Interviewer: The target is the flagellar secretion chaperone FliS from Hydrogenibacillus: MYGGAMQYRMNQVLTAPPEELVLLLYDAAIKSGRQAVRAIAERDFAAANDRLIHMQEVLAALIRGLDLERPPARELYQLYDFMTRHLIAANLKKDAQNVQDVLALLEDLRETWAQAIRLARAEGAADRAAAPDDRRA

The starting minibinder is: MSIKEYSKRFKEILEKNGFDENSPEYQELLEAYDKQIEYAKNNAKDLSTKERKKAFKVIYGVDDDDFDDDD

Designer: No experiments stand behind these structures or outcomes; all are predictions.

Interviewer: Is Ile13Leu+Thr49Arg+Val58Ala in the binder a neutral change for binding?

Designer: Yes, it's predicted to be neutral. Leu13 keeps isoleucine's contacts with target Asp101 and Leu105, and position 49 still only grazes the target. Ala58 loses target Glu57 but keeps a backbone hydrogen bond to target His54. The starting sequence remains the working design.

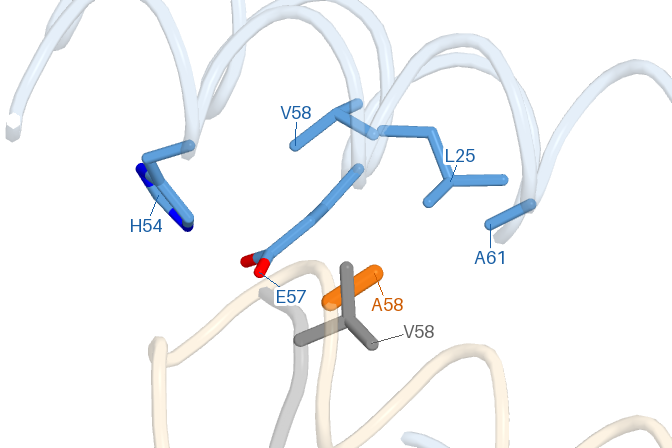
Val58Ala near target His54, Glu57 and Val58, with the old side chain gray, the new one orange and target residues blue. Each close-up shows one of several predicted models, with close polar atoms joined by dashes; the description keeps to bonds found in a majority of the models.

Interviewer: Judge the Asn17Tyr+Lys45Phe mutant: does binding drop?

Designer: No, predicted binding climbs. Phe45 trades lysine's hydrogen bond to the target's Arg64 backbone for a hydrophobic patch of target Leu21, Val22, Leu25 and Leu62. Tyr17 keeps target His86 and adds Phe82 and Asp101. Both rings plausibly bury more surface, and both enter the working design.

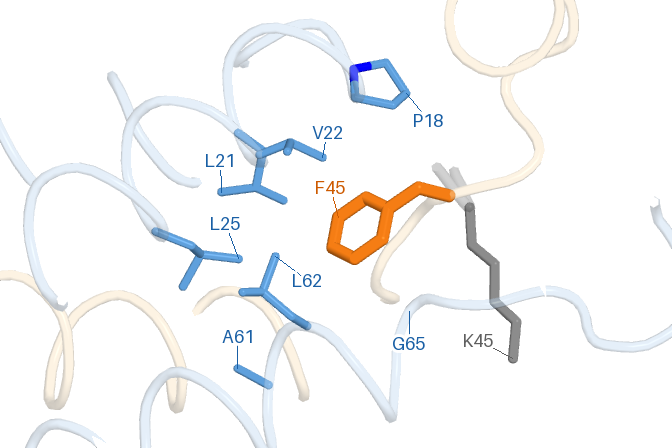
Lys45Phe with target Leu21, Val22, Leu25 and Leu62.

Interviewer: How would Tyr6Asp+Tyr17His+Ile37Val+Phe45Gln change engagement with the target?

Designer: It weakens predicted engagement, so it's set aside. No reliable pose emerges, leaving only the old contacts as clues. Gln45 would bring a polar amide to the hydrophobic patch, and Asp6 might repel target Asp108, which Tyr6 lies against.

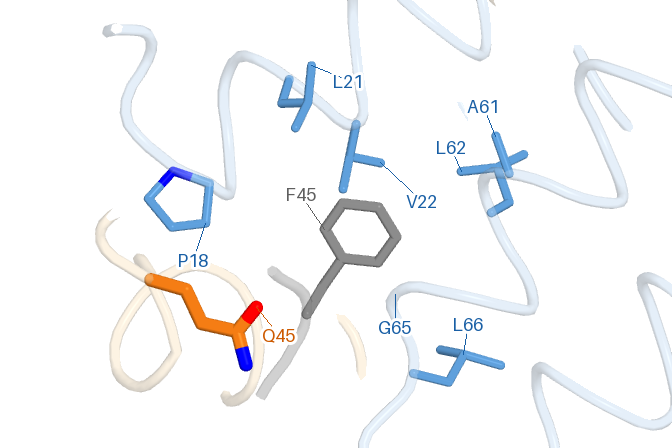
Phe45Gln laid onto the earlier pose, near target Leu21, Val22 and Leu62.

Interviewer: What's the binding verdict on Tyr6Lys+Leu47Phe?

Designer: Favorable: stronger predicted binding. Lys6 gives up tyrosine's hydrogen bond to target Gln115 for one to Thr112 and a salt bridge with Glu111, suiting that acidic stretch. Phe47 leaves target Arg64 and adds the nonpolar Pro18, Val22 and Leu25. Both edits carry forward.

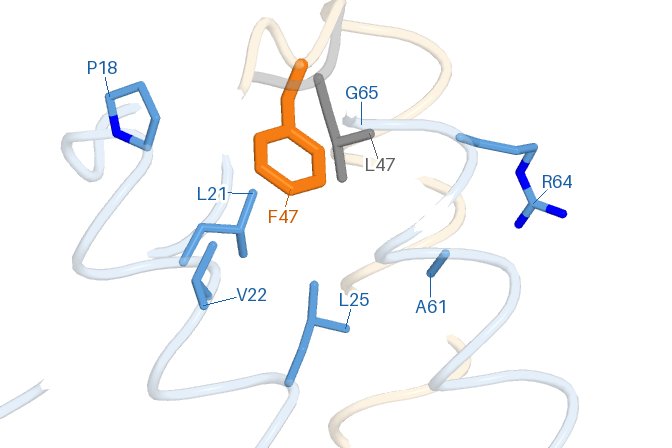
Leu47Phe with target Pro18, Leu21, Val22 and Leu25.

Interviewer: Is complex formation favored or disfavored by Glu51Phe+Ile59Leu?

Designer: Disfavored in the prediction, so neither stays. Phe51 still touches target Arg64 but cannot form glutamate's salt bridge. Leu59 meets target Leu24 and Leu25 as isoleucine does, yet binder Phe47 loses its contact with that Leu25. Either loss could matter.

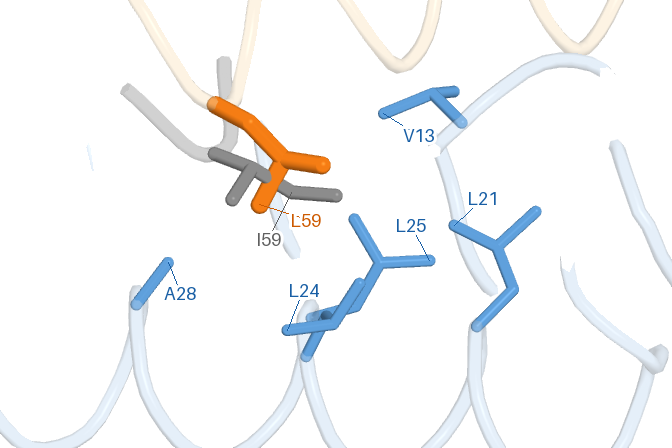
Ile59Leu with target Leu24 and Leu25.

Interviewer: With Tyr17His+Phe19Leu+Tyr39Phe+Phe56Thr, would the complex be more or less stable?

Designer: About equally stable, as modelled. His17 hydrogen-bonds to target His86 instead of Asn98 and Asp101, and Phe39 retains target Pro72, Leu76 and Trp113. Leu19 and Thr56 shed most of the rings' packing, and the contacts don't explain why that is tolerated. The working design is unchanged.

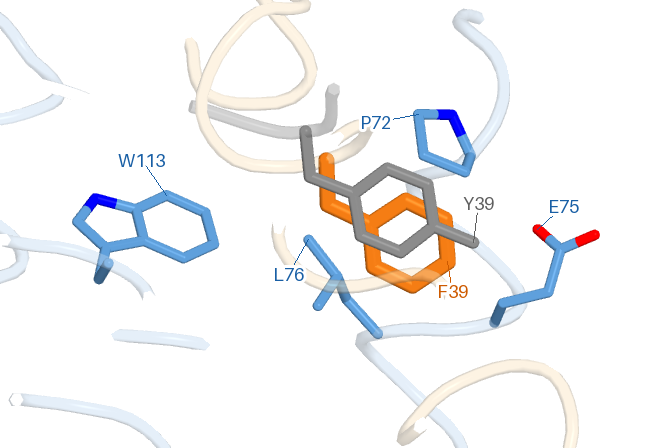
Tyr39Phe with target Pro72, Glu75, Leu76 and Trp113.

Interviewer: Is Tyr17Asn+Asn43Leu+Phe45Ser+Phe47Leu neutral for binding?

Designer: No, it's predicted to be detrimental and isn't kept. In the working design, Phe45 now fills a pocket lined by target Val22, Leu62, Leu66, Leu76, Tyr80 and Trp113; serine only skims the edge. Leu47 retains just target Leu21, and Asn17 just target His86. Leu43 adds target Glu19, apparently too little to compensate.

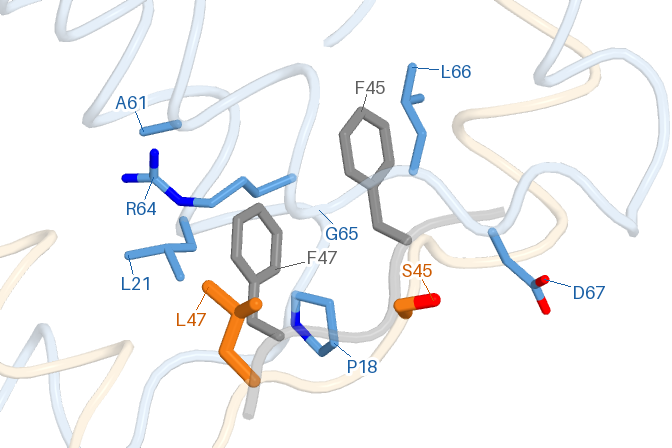
Phe45Ser+Phe47Leu with target Pro18, Leu21, Gly65 and Leu66.

Interviewer: Judge Arg9Trp+Phe45Lys: does binding drop?

Designer: Yes, computed binding drops, and neither is retained. Trp9 gains packing on target Leu105 but forfeits the salt bridge to Asp108. Lys45 lies along target Gly65, Leu66 and Asp67, probably because burying its charge in the pocket is costly.

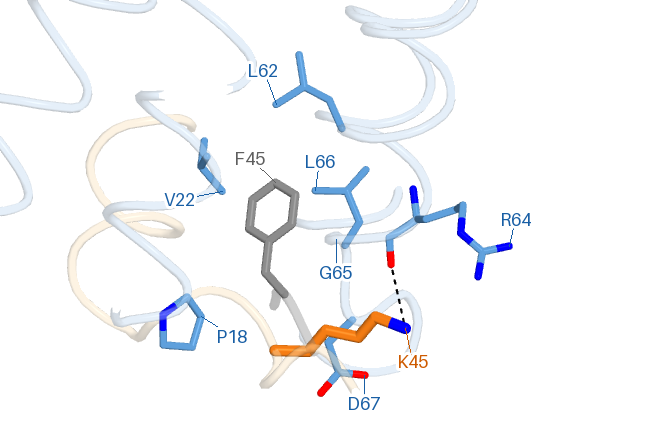
Phe45Lys with target Arg64, Gly65, Leu66 and Asp67.

Interviewer: How would Lys6Ile+Phe47Val+Arg52Leu change engagement?

Designer: It greatly weakens predicted engagement and is discarded. Without a trustworthy pose, I can only infer why. Ile6 cannot form a salt bridge with target Glu111, Val47 offers less surface than a ring, and Leu52 cannot replace arginine's hydrogen bonds to the target backbone at Val13 and Ala16.

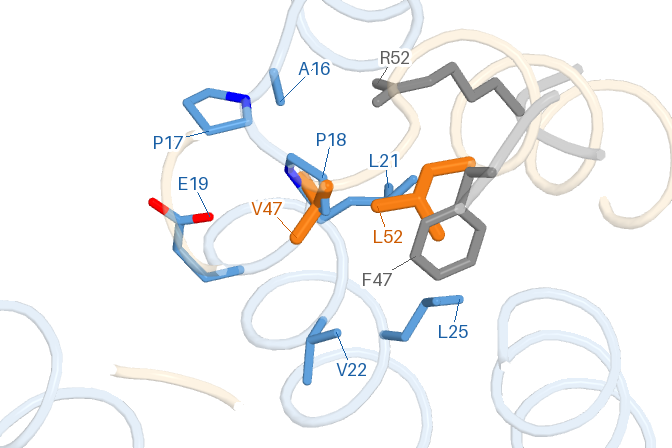
Arg52Leu+Phe47Val laid onto the earlier pose, near target Ala16, Pro18 and Leu21.

Interviewer: What's the verdict on Ile13Phe+Tyr17Asn+Phe45Lys+Phe47Leu?

Designer: Unfavorable: weaker predicted binding, so the working design stands. Phe13 adds target Phe82, but Asn17 loses the hydrogen bonds to target Asn98 and Asp101, Lys45 leaves the pocket, and Leu47 scarcely reaches target Leu21. The pose also shifts, further blurring the cause.

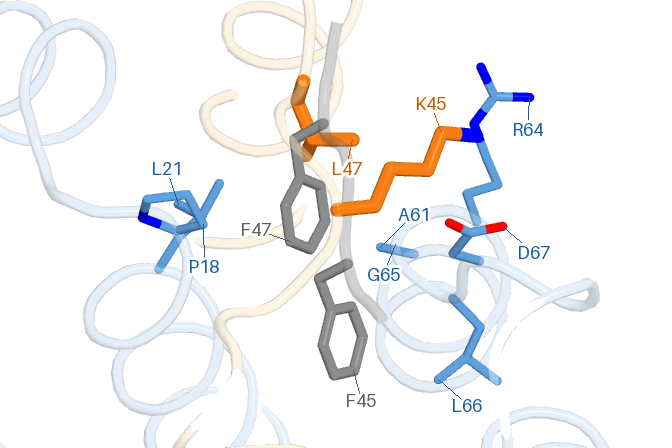
Phe45Lys+Phe47Leu with target Leu21 and Gly65.

Interviewer: Is complex formation favored or disfavored by Tyr33Glu+Phe47Ala+Tyr60Leu?

Designer: Strongly disfavored in the prediction, so none is kept. The pose is uncertain, but Glu33 could repel target Asp108, which Tyr33 hydrogen-bonds to. Ala47 would uncover hydrophobic surface, and Leu60 replaces a ring resting on target Met6 and Arg9.

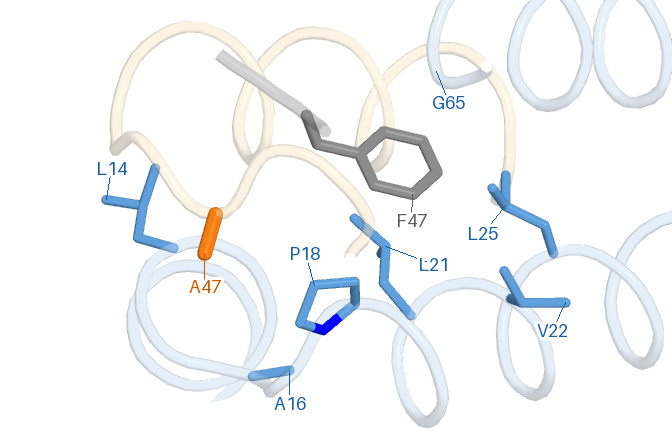
Phe47Ala laid onto the earlier pose, near target Pro18, Leu21, Val22 and Leu25.

Interviewer: If Phe19Tyr+Asn42Lys+Phe67Leu went in, would the complex be more or less stable?

Designer: More stable, as modelled, and all three join the working design. Tyr19 stays against target Phe82 and adds a hydrogen bond to His86, plausibly through its new hydroxyl. Lys42 settles against target Pro72, which asparagine only brushes. Position 67 has no consistent contact before or after.

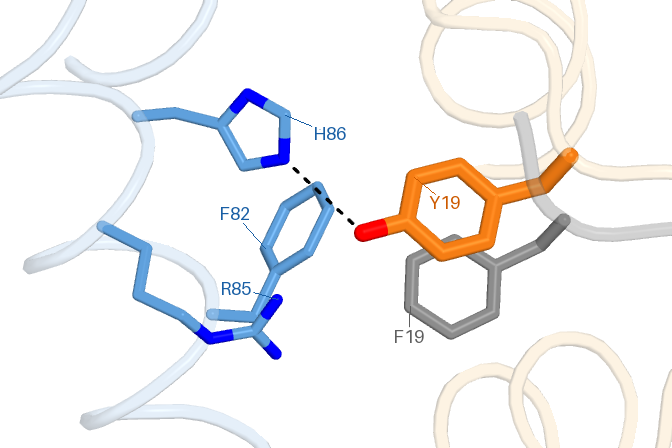
Phe19Tyr with target Phe82, Arg85 and His86.

Interviewer: Is Tyr17Asn+Asn43Leu a neutral change?

Designer: No, it's predicted to be highly detrimental and is dropped. Asn17 reaches target His86 but loses Asn98 and Asp101, while binder Tyr19 loses its hydrogen bond to that histidine. Leu43 keeps the backbone bond to target Arg70 and adds contact with Glu19. The disrupted network around position 17 seems the likelier cause, though it isn't isolated.

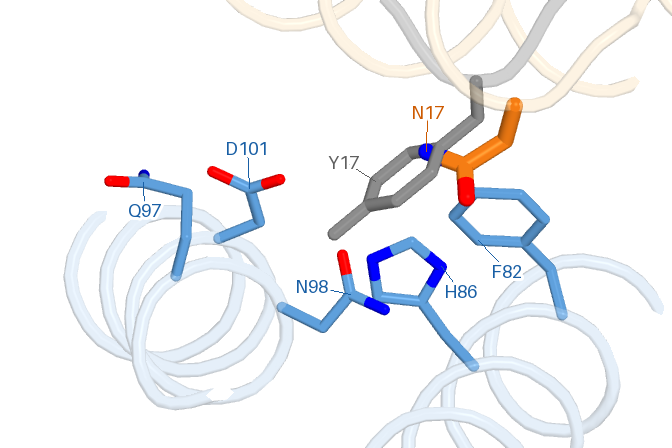
Tyr17Asn with target His86, Asn98 and Asp101.

Interviewer: Judge the Tyr33Phe+Gln36Phe mutant: does binding drop?

Designer: Yes, predicted binding drops sharply, so neither stays. Phe33 loses the hydrogen bond to target Asp108. Phe36 adds packing against target Leu76 and Trp113 but loses glutamine's hydrogen bond to that tryptophan. Extra hydrophobic contact apparently cannot replace these polar partners.

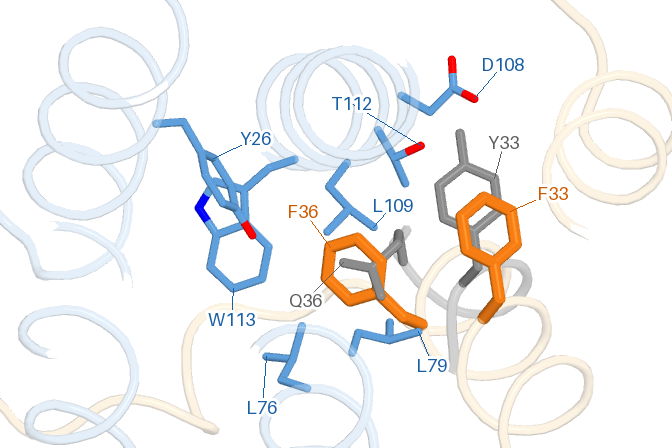
Gln36Phe+Tyr33Phe with target Leu76, Asp108, Leu109 and Trp113.

Interviewer: How would Glu28Tyr+Phe45Tyr+Phe56Val+Val58Gln change engagement?

Designer: It weakens modelled engagement and isn't adopted. Tyr45 stays in the pocket and hydrogen-bonds to target Tyr80, though burying a hydroxyl may cost more than that repays. Val56 loses target Tyr2, Met6 and Arg9, but threonine's similar loss is tolerated. Tyr28 adds packing on target Glu75 and Gln78, and Gln58 swaps packing for another hydrogen bond to target His54. No clear culprit emerges.

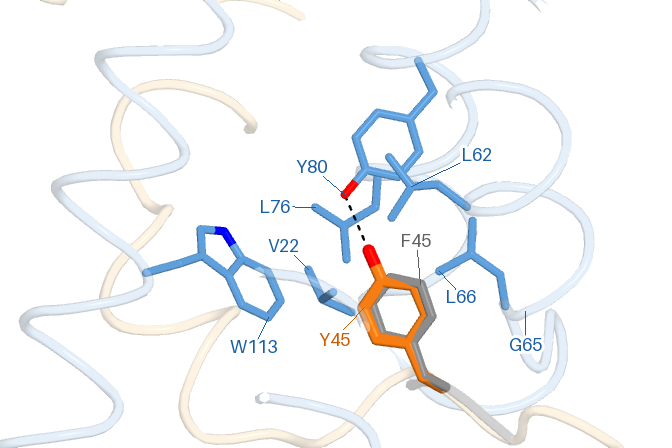
Phe45Tyr with target Leu62, Leu76, Tyr80 and Trp113.

Interviewer: What's the verdict on Lys35Asn+Ile37Leu+Tyr39Asn+Asp64Pro?

Designer: Favorable: stronger predicted binding, and all four carry forward. Leu37 extends from target Ala116 to Thr112 and Gln115. Asn39 gives up target Leu76 but hydrogen-bonds to Glu75, which binder Asn35 only grazes. Pro64 meets target Met10, where aspartate has no lasting contact. The gain may be shared among them.

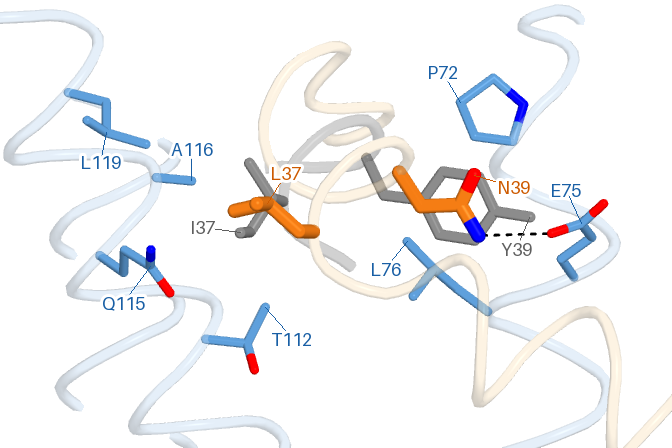
Tyr39Asn+Ile37Leu with target Glu75, Thr112, Gln115 and Ala116.

Interviewer: Is complex formation favored or disfavored by Tyr19Phe+Phe45Lys?

Designer: Disfavored, by prediction, so neither is kept. Phe19 retains target Phe82 but loses tyrosine's hydrogen bonds to Arg85 and His86. Lys45 again vacates the pocket and bonds to the target's Arg64 backbone. Both losses plausibly contribute.

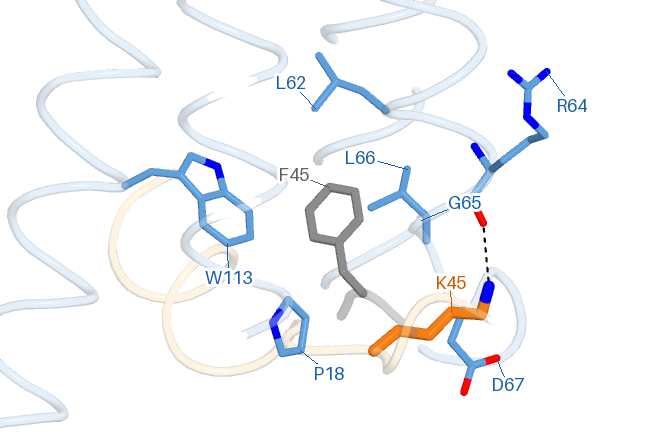
Phe45Lys with target Leu62, Arg64, Gly65 and Trp113.

Interviewer: Which design is best overall?

Designer: The working design with Tyr6Lys+Asn17Tyr+Phe19Tyr+Lys35Asn+Ile37Leu+Tyr39Asn+Asn42Lys+Lys45Phe+Leu47Phe+Asp64Pro+Phe67Leu. It's predicted to be far better than the start, with a confidently modelled interface: MSIKEKSKRFKEILEKYGYDENSPEYQELLEAYDNQLENAKKNAFDFSTKERKKAFKVIYGVDPDDLDDDD

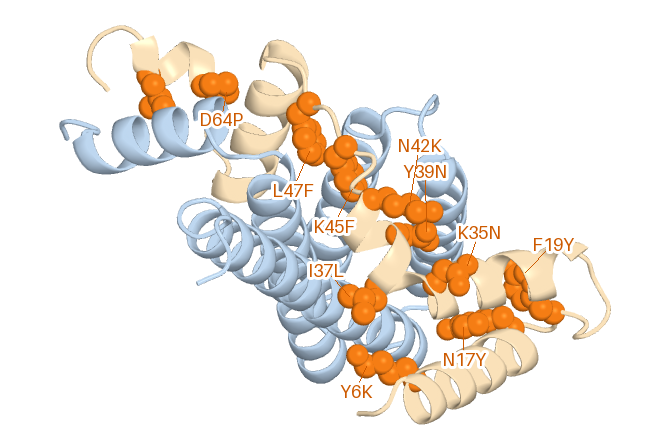
The final complex, with the target pale blue, the binder pale orange and side chains that differ from the start as orange spheres.

Interviewer: What does this target want from a binder?

Designer: Every mutant combines edits, so individual roles are inferred. The predictions favor phenylalanines at binder loop positions 45 and 47, filling the hydrophobic pocket and covering the patch beside it. They favor tyrosines at 17 and 19, which both pack and hydrogen-bond around target His86, although one mutant tolerates histidine and leucine there.

They also favor matched polar groups on the binder: Lys6 and Arg9 facing target Glu111 and Asp108, hydrogen bonds from Tyr33 and Gln36, Glu51 near target Arg64, and Arg52 reaching the target backbone. They argue against polar or charged residues at 45, smaller side chains at 47, asparagine at 17, and trading those polar partners for hydrophobic bulk.